# Changing a minibinder against holo-[acyl-carrier-protein] synthase

The target is holo-[acyl-carrier-protein] synthase from Mollicutes.

Target sequence: MSNVGIDIIEIKRIKLSDKFINKILHEDEIQIIKTFNSTKRKKEFLAGRWAAKESIQKIFDEKISMSKINIGYKNEKPTIFNVELRNVSLSISHEKRYCVAVAIVSNQSGG

Starting binder: NPEEEAEEKIEEIEERLAEEIAELIRELFREVEESGGSIELIFRAAAKFMRKAAKAMRKPNDEVDEVEEELAAAQ

Predicted starting complex, target first:
Amino acid sequence: MSNVGIDIIEIKRIKLSDKFINKILHEDEIQIIKTFNSTKRKKEFLAGRWAAKESIQKIFDEKISMSKINIGYKNEKPTIFNVELRNVSLSISHEKRYCVAVAIVSNQSGG
Amino acid sequence: NPEEEAEEKIEEIEERLAEEIAELIRELFREVEESGGSIELIFRAAAKFMRKAAKAMRKPNDEVDEVEEELAAAQ
């Protein structure tokens, strides 16, 4: 178990197959990606979610199914809605071809 | 052939980026370890990592653009 998880995703690796989307995205996130009109925006969204969920996975010894992690928006920022992950803070950054995410656990937040 | 040469150059660029990011990750974990569990210090270390990682990604993006432009000009 670690206090910090990090991941970097190359956006061109993203494939928008239904199988991959269903493996990575929560059903609420699937509703979000469906609202985008361009392949580019869909790939950026999925890359960000994949990087974020990989970062979260690196914190915990027991793996959490990525499709069960629900990242929505709060004050226009990506926010984890899962109650069991309320001590996890998330940051995602896109730079053209690459996306990086960091997840931080606050052990002192108390739960 | 020019396509294969471009692919090799891009692989080299991305390998250098991967090494730079690995170094930034090692720096981040060292700072987290030194923090003694301080939440404020951990957030500061993570914010520094994200800023440096974003900066590190810009140069490879420019270099890959240049390789792709050279390949397109050779067509």

Every structure and binding outcome here is a computational prediction, not a measurement.

## L17K and A46E

Problem: In the starting binder, our first reference, Leu17 on helix 1 packs against target Tyr98, and Ala46 on helix 2 against target Ile104. Would you expect L17K with A46E to help engagement?

Solution: No, the pair is predicted to hinder it. The mutant has no reliable placement on the target. Both changes bring charge to nonpolar contacts, so either could be responsible.

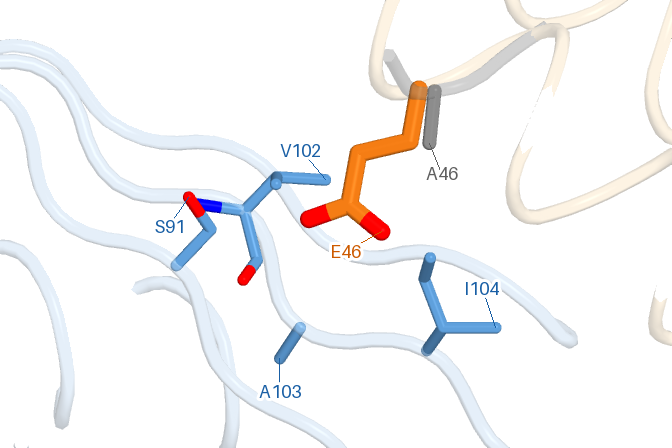
A46E overlaid on the reference pose near target Val102 and Ile104, with old side chains gray, new ones orange and target residues blue. Dashes in these pictures mark polar contacts in a single prediction; the text goes by what most predictions agree on, which may be fewer bonds.

## F29E and I39K

Problem: Binder Phe29 grazes target Val4 and Ile6, while Ile39 rests on target Ser106. Claim: the F29E, I39K mutant binds better than the reference. Agree or disagree?

Solution: Disagree; predicted binding is about equal, and the reference stays. Binder Glu29 only brushes target Val4, and Lys39 target Asn107. These positions probably lie near the rim, where charges can reach water.

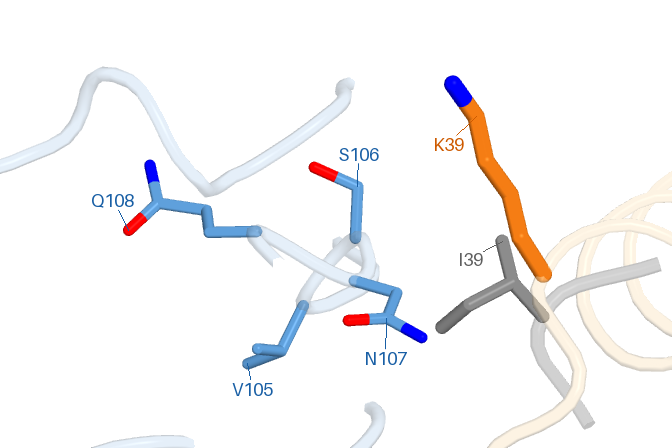
I39K beside target Ser106 and Asn107.

## F49H and M57I

Problem: Binder Phe49 covers target Ile6 and Val100, and Met57 lies against target Glu95, Tyr98 and Val100. After F49H and M57I, is binding more or less avid?

Solution: Less avid, the prediction suggests, and the binder's position is uncertain. Histidine may be too polar for this patch, or branched isoleucine may lack methionine's reach.

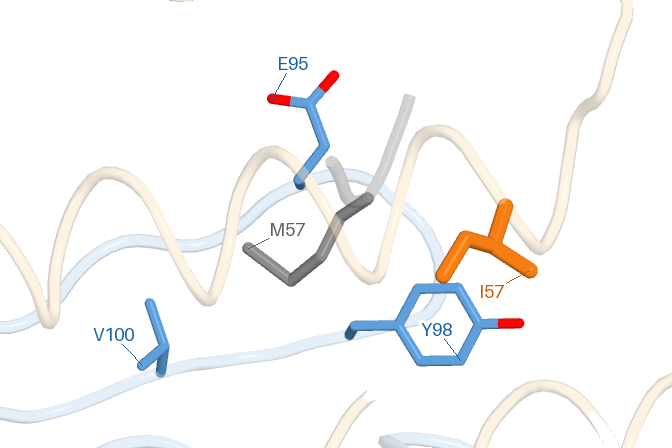
M57I overlaid on the reference pose, with target Glu95, Tyr98 and Val100.

## G37A, I42V and R58A

Problem: Binder Gly37, in a loop, has no lasting target contact. Ile42 skims target Asn3, Val4 and Ile104, and Arg58 leans on target Glu95. Suppose we introduce G37A, I42V and R58A. What happens to binding?

Solution: Predicted binding decreases sharply, and no dependable pose emerges. Losing arginine beside an acid could matter, as could restricting the loop, but the changes cannot be separated.

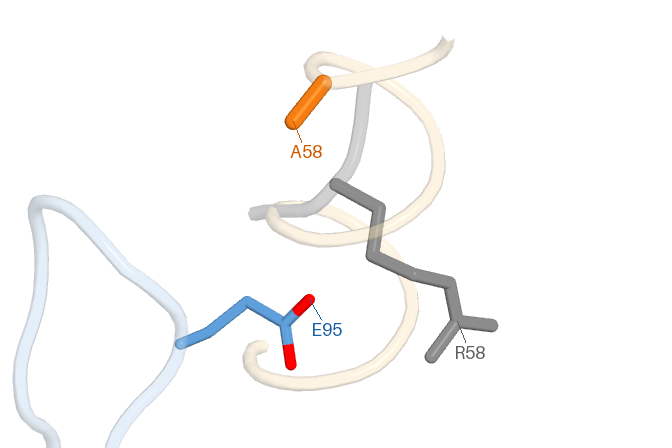
R58A overlaid on the reference pose, with target Glu95.

## E14K and N61D

Problem: Binder Glu14 hydrogen-bonds to target Tyr98, close to the like-charged target Glu10. Binder Asn61 packs and hydrogen-bonds along the target's Glu95–Tyr98 turn. Does E14K with N61D cost any binding?

Solution: Yes, binding is predicted to weaken. Both new charges look complementary to nearby target residues, but without a trustworthy pose, contacts cannot explain the loss.

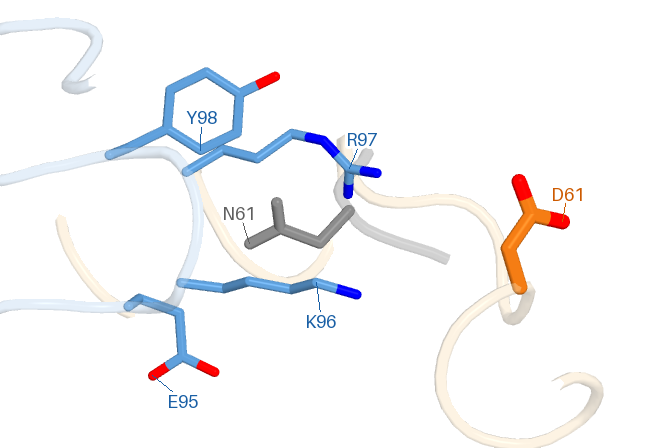
N61D overlaid on the reference pose, with target Glu95 through Tyr98.

## E14L

Problem: Binder Glu14 still bonds to target Tyr98 and neighbors target Glu10. Should we expect E14L alone to leave binding intact, or change it?

Solution: Change it, for the worse, according to the model, which cannot place this mutant with confidence. Leucine removes a repulsion but also a hydrogen bond, suggesting that this site prefers a polar side chain.

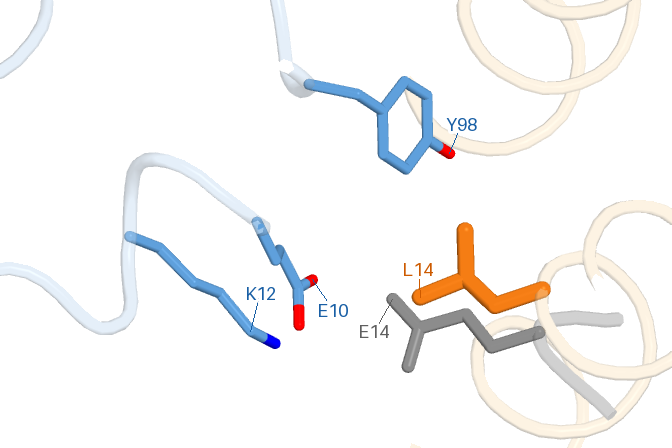
E14L with target Glu10, Lys12 and Tyr98.

## A54S and N61D

Problem: Binder Ala54 lightly contacts target Ser93 and Glu95, while Asn61 hydrogen-bonds to target Arg97 and the Glu95 backbone. Would you expect A54S with N61D to help engagement?

Solution: Yes, the predicted gain is large, and this mutant becomes the reference. Binder Ser54 hydrogen-bonds to target Ser93 and Glu95. Binder Asp61 packs against target Lys96 and forms a salt bridge with Arg97, while binder Glu14 gains one with target Lys12. Both new residues seem suited to this polar region, though N61D's earlier loss alongside E14K shows that context matters.

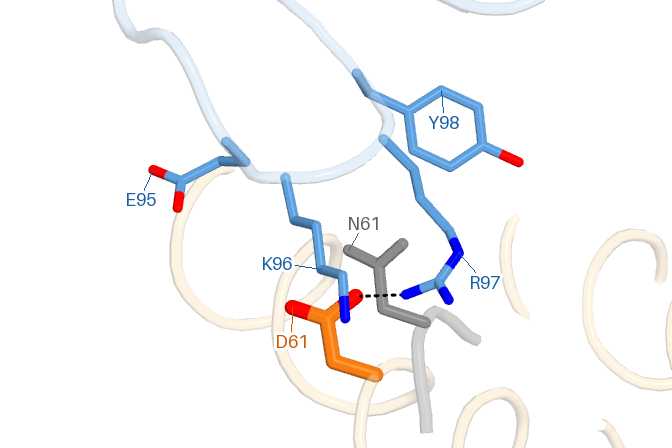
N61D with target Glu95 through Tyr98.

## L17F

Problem: Binder Leu17 packs against target Tyr98. Claim: the L17F mutant binds better than the reference. Agree or disagree?

Solution: Agree, it is predicted to bind better and becomes the reference. Binder Phe17 keeps the contact, Pro60 also meets target Tyr98, and Met57 reaches target Cys99. The broader ring probably improves packing enough to offset losing the bonds from binder Glu14 to target Lys12 and binder Ser54 to target Glu95.

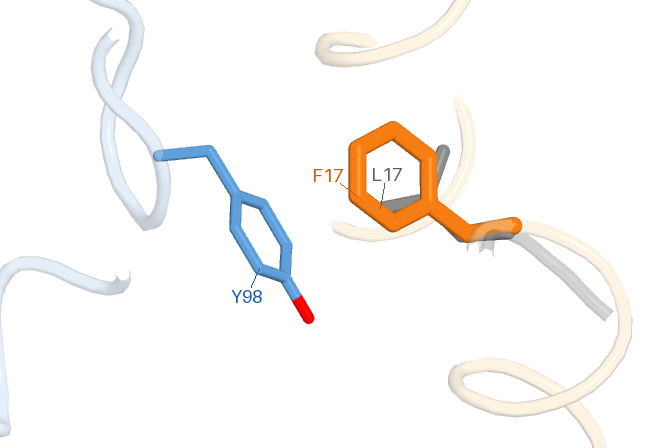
L17F beside target Tyr98.

## F17Y, A46K and P60L

Problem: Binder Phe17 and Pro60 both touch target Tyr98, and Ala46 touches target Ile104. After F17Y, A46K and P60L, is binding more or less avid?

Solution: Much less avid, as modelled. Binder Leu60 still meets target Tyr98, but Tyr17 holds no steady contact. Binder Lys46 hydrogen-bonds to target Ser89 and Ser91, yet its neighbors at 39, 42 and 43 lose contacts. Its bulk may push the helix away from the target's strands.

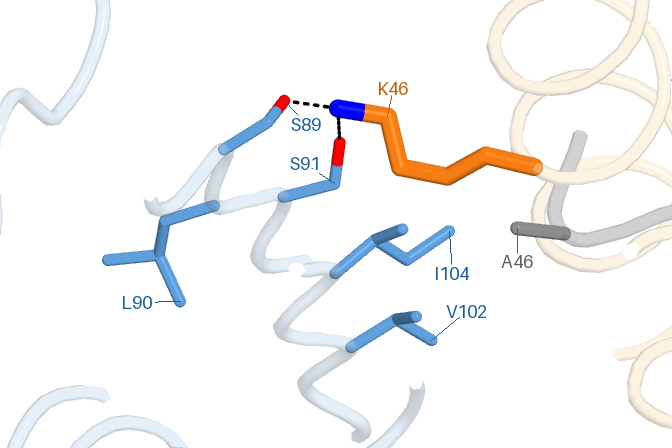
A46K with target Ser89, Ser91, Val102 and Ile104.

## I25E and V64I

Problem: Binder Ile25 lies against target Ile6, and Val64 against target Arg97. Suppose we introduce I25E and V64I. What happens to binding?

Solution: Predicted binding increases, and both changes enter the reference. Each new residue keeps its partner. Binder Ala53 now meets target Val100, while Phe49 loses target Val102. Isoleucine may cover arginine's nonpolar stem better, and glutamate may pack with its own stem, but neither is tested alone.

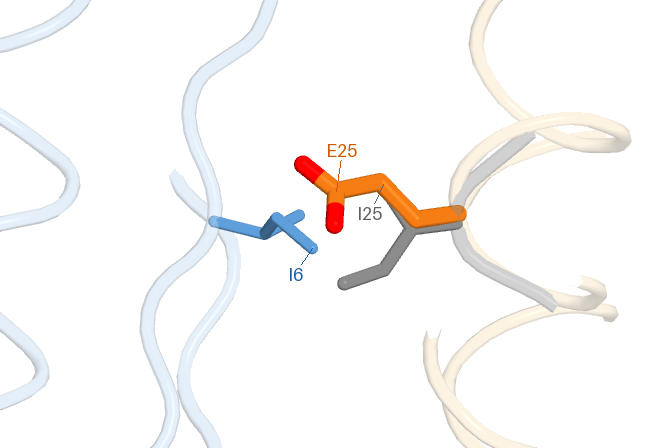
I25E beside target Ile6.

## E14Y, D61A and I64R

Problem: Binder Glu14 sits near target Glu10. Binder Asp61 forms hydrogen bonds and a salt bridge with target Arg97, which Ile64 also touches. Do E14Y, D61A and I64R cost any binding?

Solution: Yes, the predicted loss is large. Binder Tyr14 finds target Tyr98, but Ala61 keeps only packing contacts, and Arg64 adds positive charge near target Lys12 and Arg97. Trading attraction for repulsion is a likely cause.

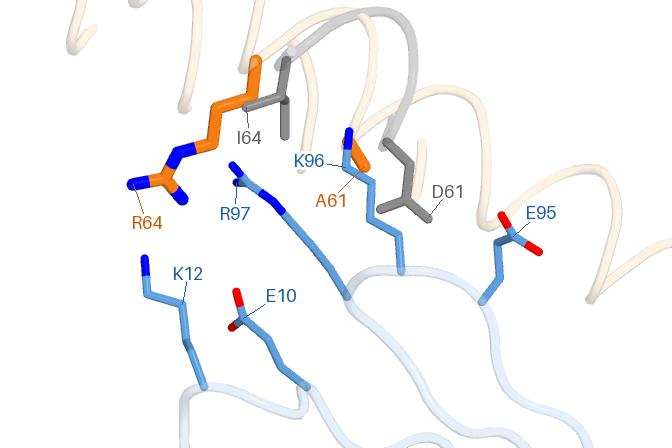
D61A and I64R with target Lys12, Lys96 and Arg97.

## E23R

Problem: Binder Glu23, on helix 1, has no stable contact with the target. Should we expect E23R to leave binding intact, or change it?

Solution: Leave it essentially intact, by prediction, so the reference stays. Binder Arg23 finds no steady partner either, and is probably too distant for its charge to matter.

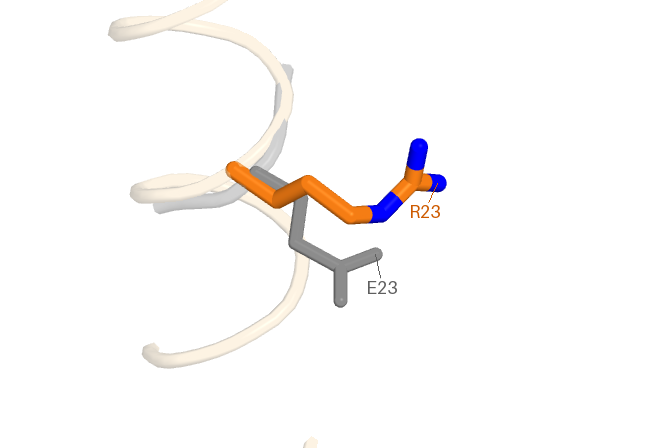
E23R, with no target residue near enough to draw.

## F43L and D61N

Problem: Binder Phe43 spans target Ser89 and Ile104, and Asp61 pairs with target Arg97. Would you expect F43L with D61N to help engagement?

Solution: No, the model suggests they hinder it. The smaller binder Leu43 keeps only target Ile104. Binder Asn61 retains backbone hydrogen bonds with target Arg97 but cannot form the salt bridge. Either loss could contribute.

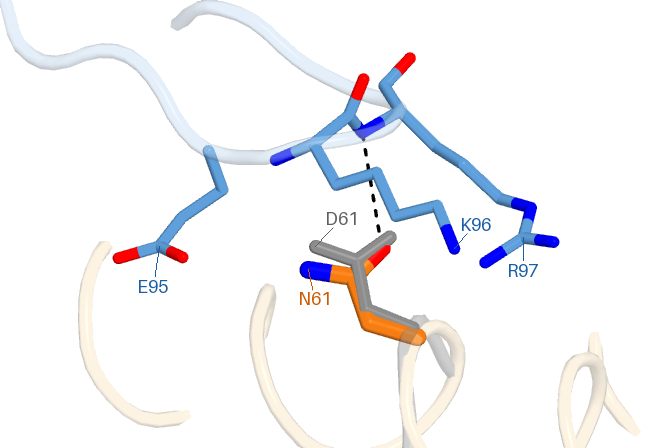
D61N with target Glu95, Lys96 and Arg97.

## E19Q and E25K

Problem: Binder Glu19 has no regular target partner, while Glu25 rests on target Ile6. Claim: the E19Q, E25K mutant binds better than the reference. Agree or disagree?

Solution: Disagree; the two are predicted to be about equal, and the reference stays. Binder Gln19 remains unengaged, and Lys25 still rests on target Ile6. Position 25 apparently needs a hydrocarbon stem more than a particular charge.

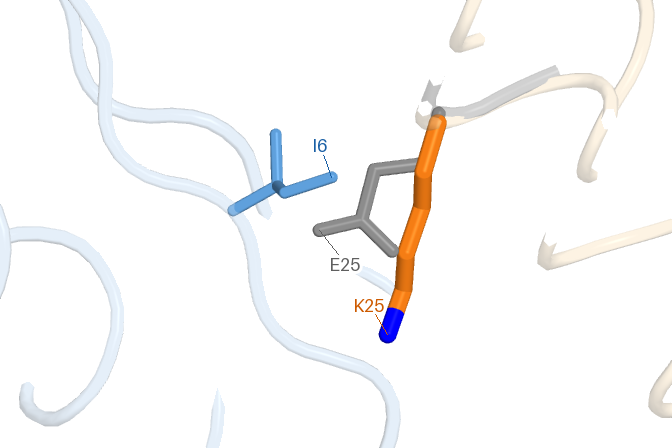
E25K beside target Ile6.

## P60M, D61Y and I64D

Problem: Binder Pro60 touches target Tyr98, Asp61 forms a salt bridge with target Arg97, and Ile64 packs against that arginine. After P60M, D61Y and I64D, is binding more or less avid?

Solution: Far less avid, in the prediction. Binder Met60 keeps target Tyr98, Tyr61 lies along target Lys96 to Tyr98, and Asp64 takes up a salt bridge with target Arg97. However, binder Phe49 and Ala53 both lose target Val100, so the bulkier residues may shift helix 2.

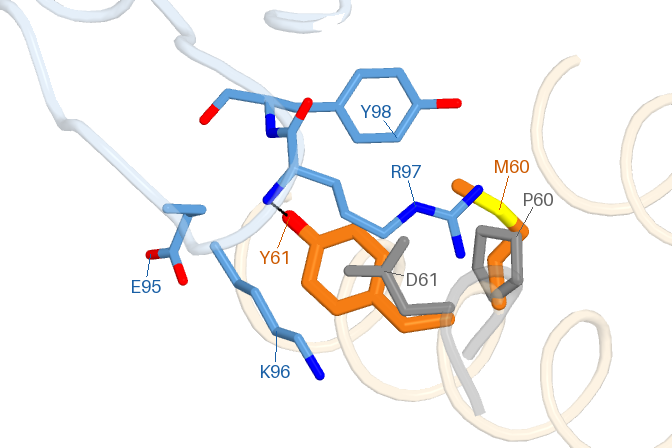
D61Y and P60M near target Glu95 through Tyr98, with the reference binder overlaid on the new pose.

## F17K

Problem: Binder Phe17 sets its ring against target Tyr98. Suppose we introduce F17K. What happens to binding?

Solution: Predicted binding decreases steeply. Binder Lys17 touches target Tyr98 and even hydrogen-bonds to it, but binder Ala53, Ser54 and Met57 each lose a contact. One hydrogen bond seems a poor substitute for a broad nonpolar face.

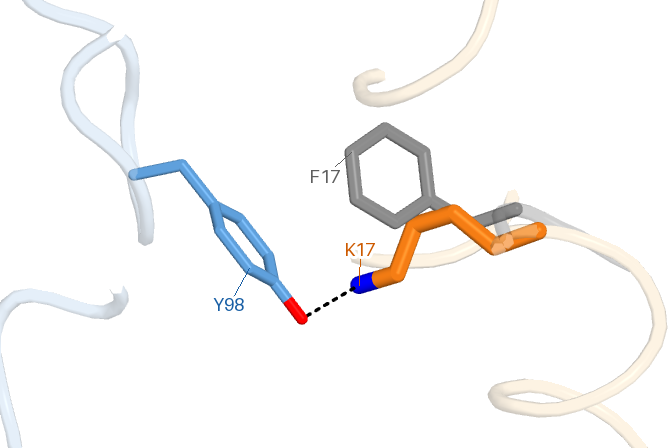
F17K beside target Tyr98.

## F17Q and A46H

Problem: Binder Phe17 packs against target Tyr98, and Ala46 against target Ile104. Does F17Q with A46H cost any binding?

Solution: Yes, a great deal is predicted to be lost, and the pose is unresolved. Glutamine gives up the ring, while histidine may crowd the space that alanine occupies.

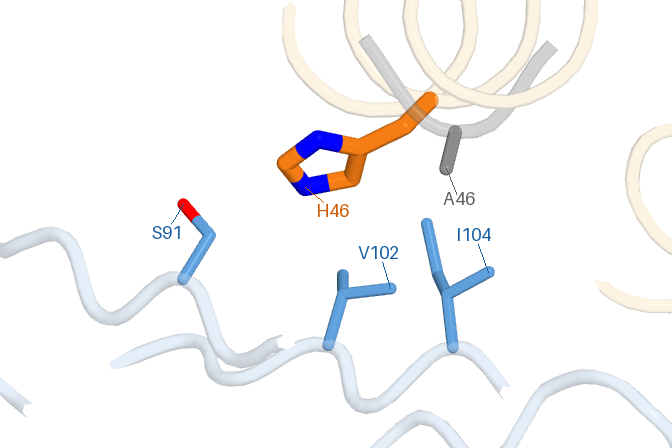
A46H with target Ser91, Val102 and Ile104.

## E14K and F17V

Problem: Binder Glu14 lies near the like-charged target Glu10, and Phe17 covers target Tyr98. Should we expect E14K with F17V to leave binding intact, or change it?

Solution: Change it, for the worse, as computed. Binder Lys14 forms a salt bridge with target Glu10, though near the positive target Lys12. Binder Val17 still touches target Tyr98, but binder Pro60 no longer does, and Met57 loses target Cys99. Valine may be too small to support this cluster.

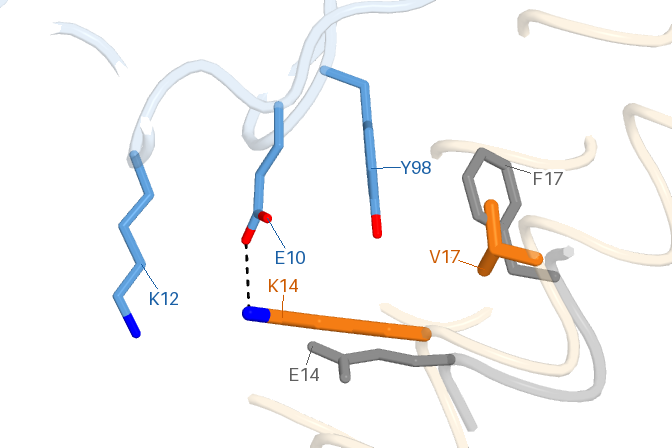
E14K and F17V with target Glu10, Lys12 and Tyr98.

## E14K, I39M and D62R

Problem: Binder Glu14 neighbors target Glu10, Ile39 touches target Ser106, and Asp62 has no consistent contact. Would you expect E14K, I39M and D62R to help engagement?

Solution: Yes, they are predicted to help, and all three are kept. Binder Lys14 pairs with target Glu10, still near Lys12. Binder Met39 keeps target Ser106, and Arg62 has no steady partner. The salt bridge may contribute, but E14K appears in two losing mutants and is never tested alone.

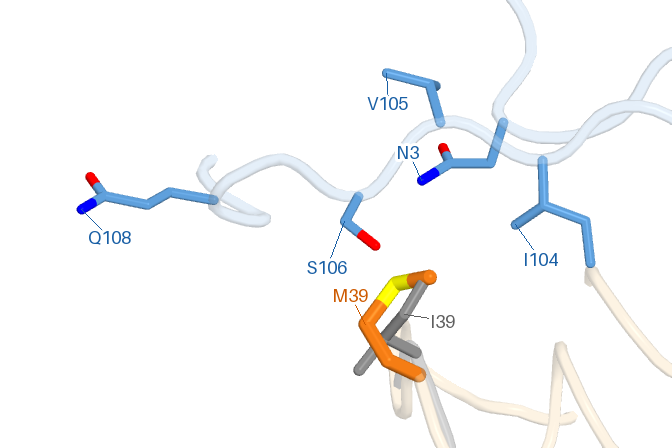
I39M with target Asn3, Ile104 and Ser106.

## What this target wants from a binder

The best design overall carries E14K, L17F, I25E, I39M, A54S, N61D, D62R and V64I. It has a confidently modelled interface and is predicted to bind far better than the start.

Final binder: NPEEEAEEKIEEIKERFAEEIAELERELFREVEESGGSMELIFRAAAKFMRKASKAMRKPDREIDEVEEELAAAQ

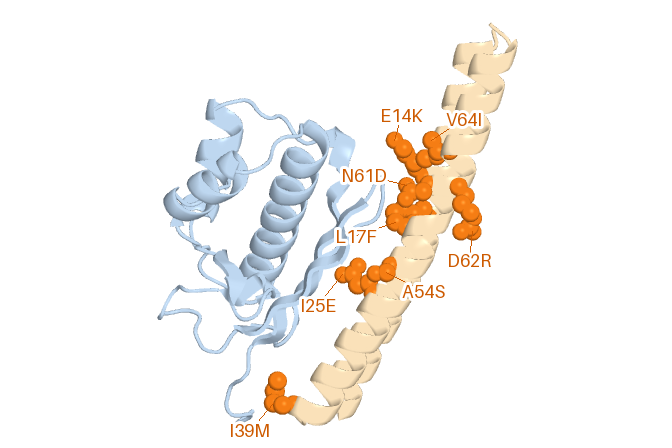
The final complex, with the target pale blue, the binder pale orange and side chains that differ from the start as orange spheres.

The predictions favor nonpolar cover for the target's strands. Binder Phe43, Ala46, Phe49, Met50 and Met57 supply it around target Ile6, Val100, Val102 and Ile104, with Ile21 and Val32 on target Ile8 and Val4. The clearest single preference is phenylalanine at binder position 17, against target Tyr98.

Around the target's Ser93–Arg97 stretch, they favor a small hydrogen-bonding serine at binder position 54, aspartate at 61 and a nonpolar isoleucine at 64, although each is tested only in combination. Binder Asp65 and Glu68 add salt bridges to target Arg97, and Arg58 pairs with target Glu95. Binder position 14 appears to suit a charged residue, depending on context, while 19, 23, 25, 29 and 39 seem tolerant.

The predictions disfavor small or polar residues at binder position 17, loss of the acid at 61, and positive charge facing target Arg97. Larger polar residues at 46 also look risky, though each comes paired with a change at 17. Above all, the models suggest that a new hydrogen bond or salt bridge seldom pays when the surrounding packing loosens.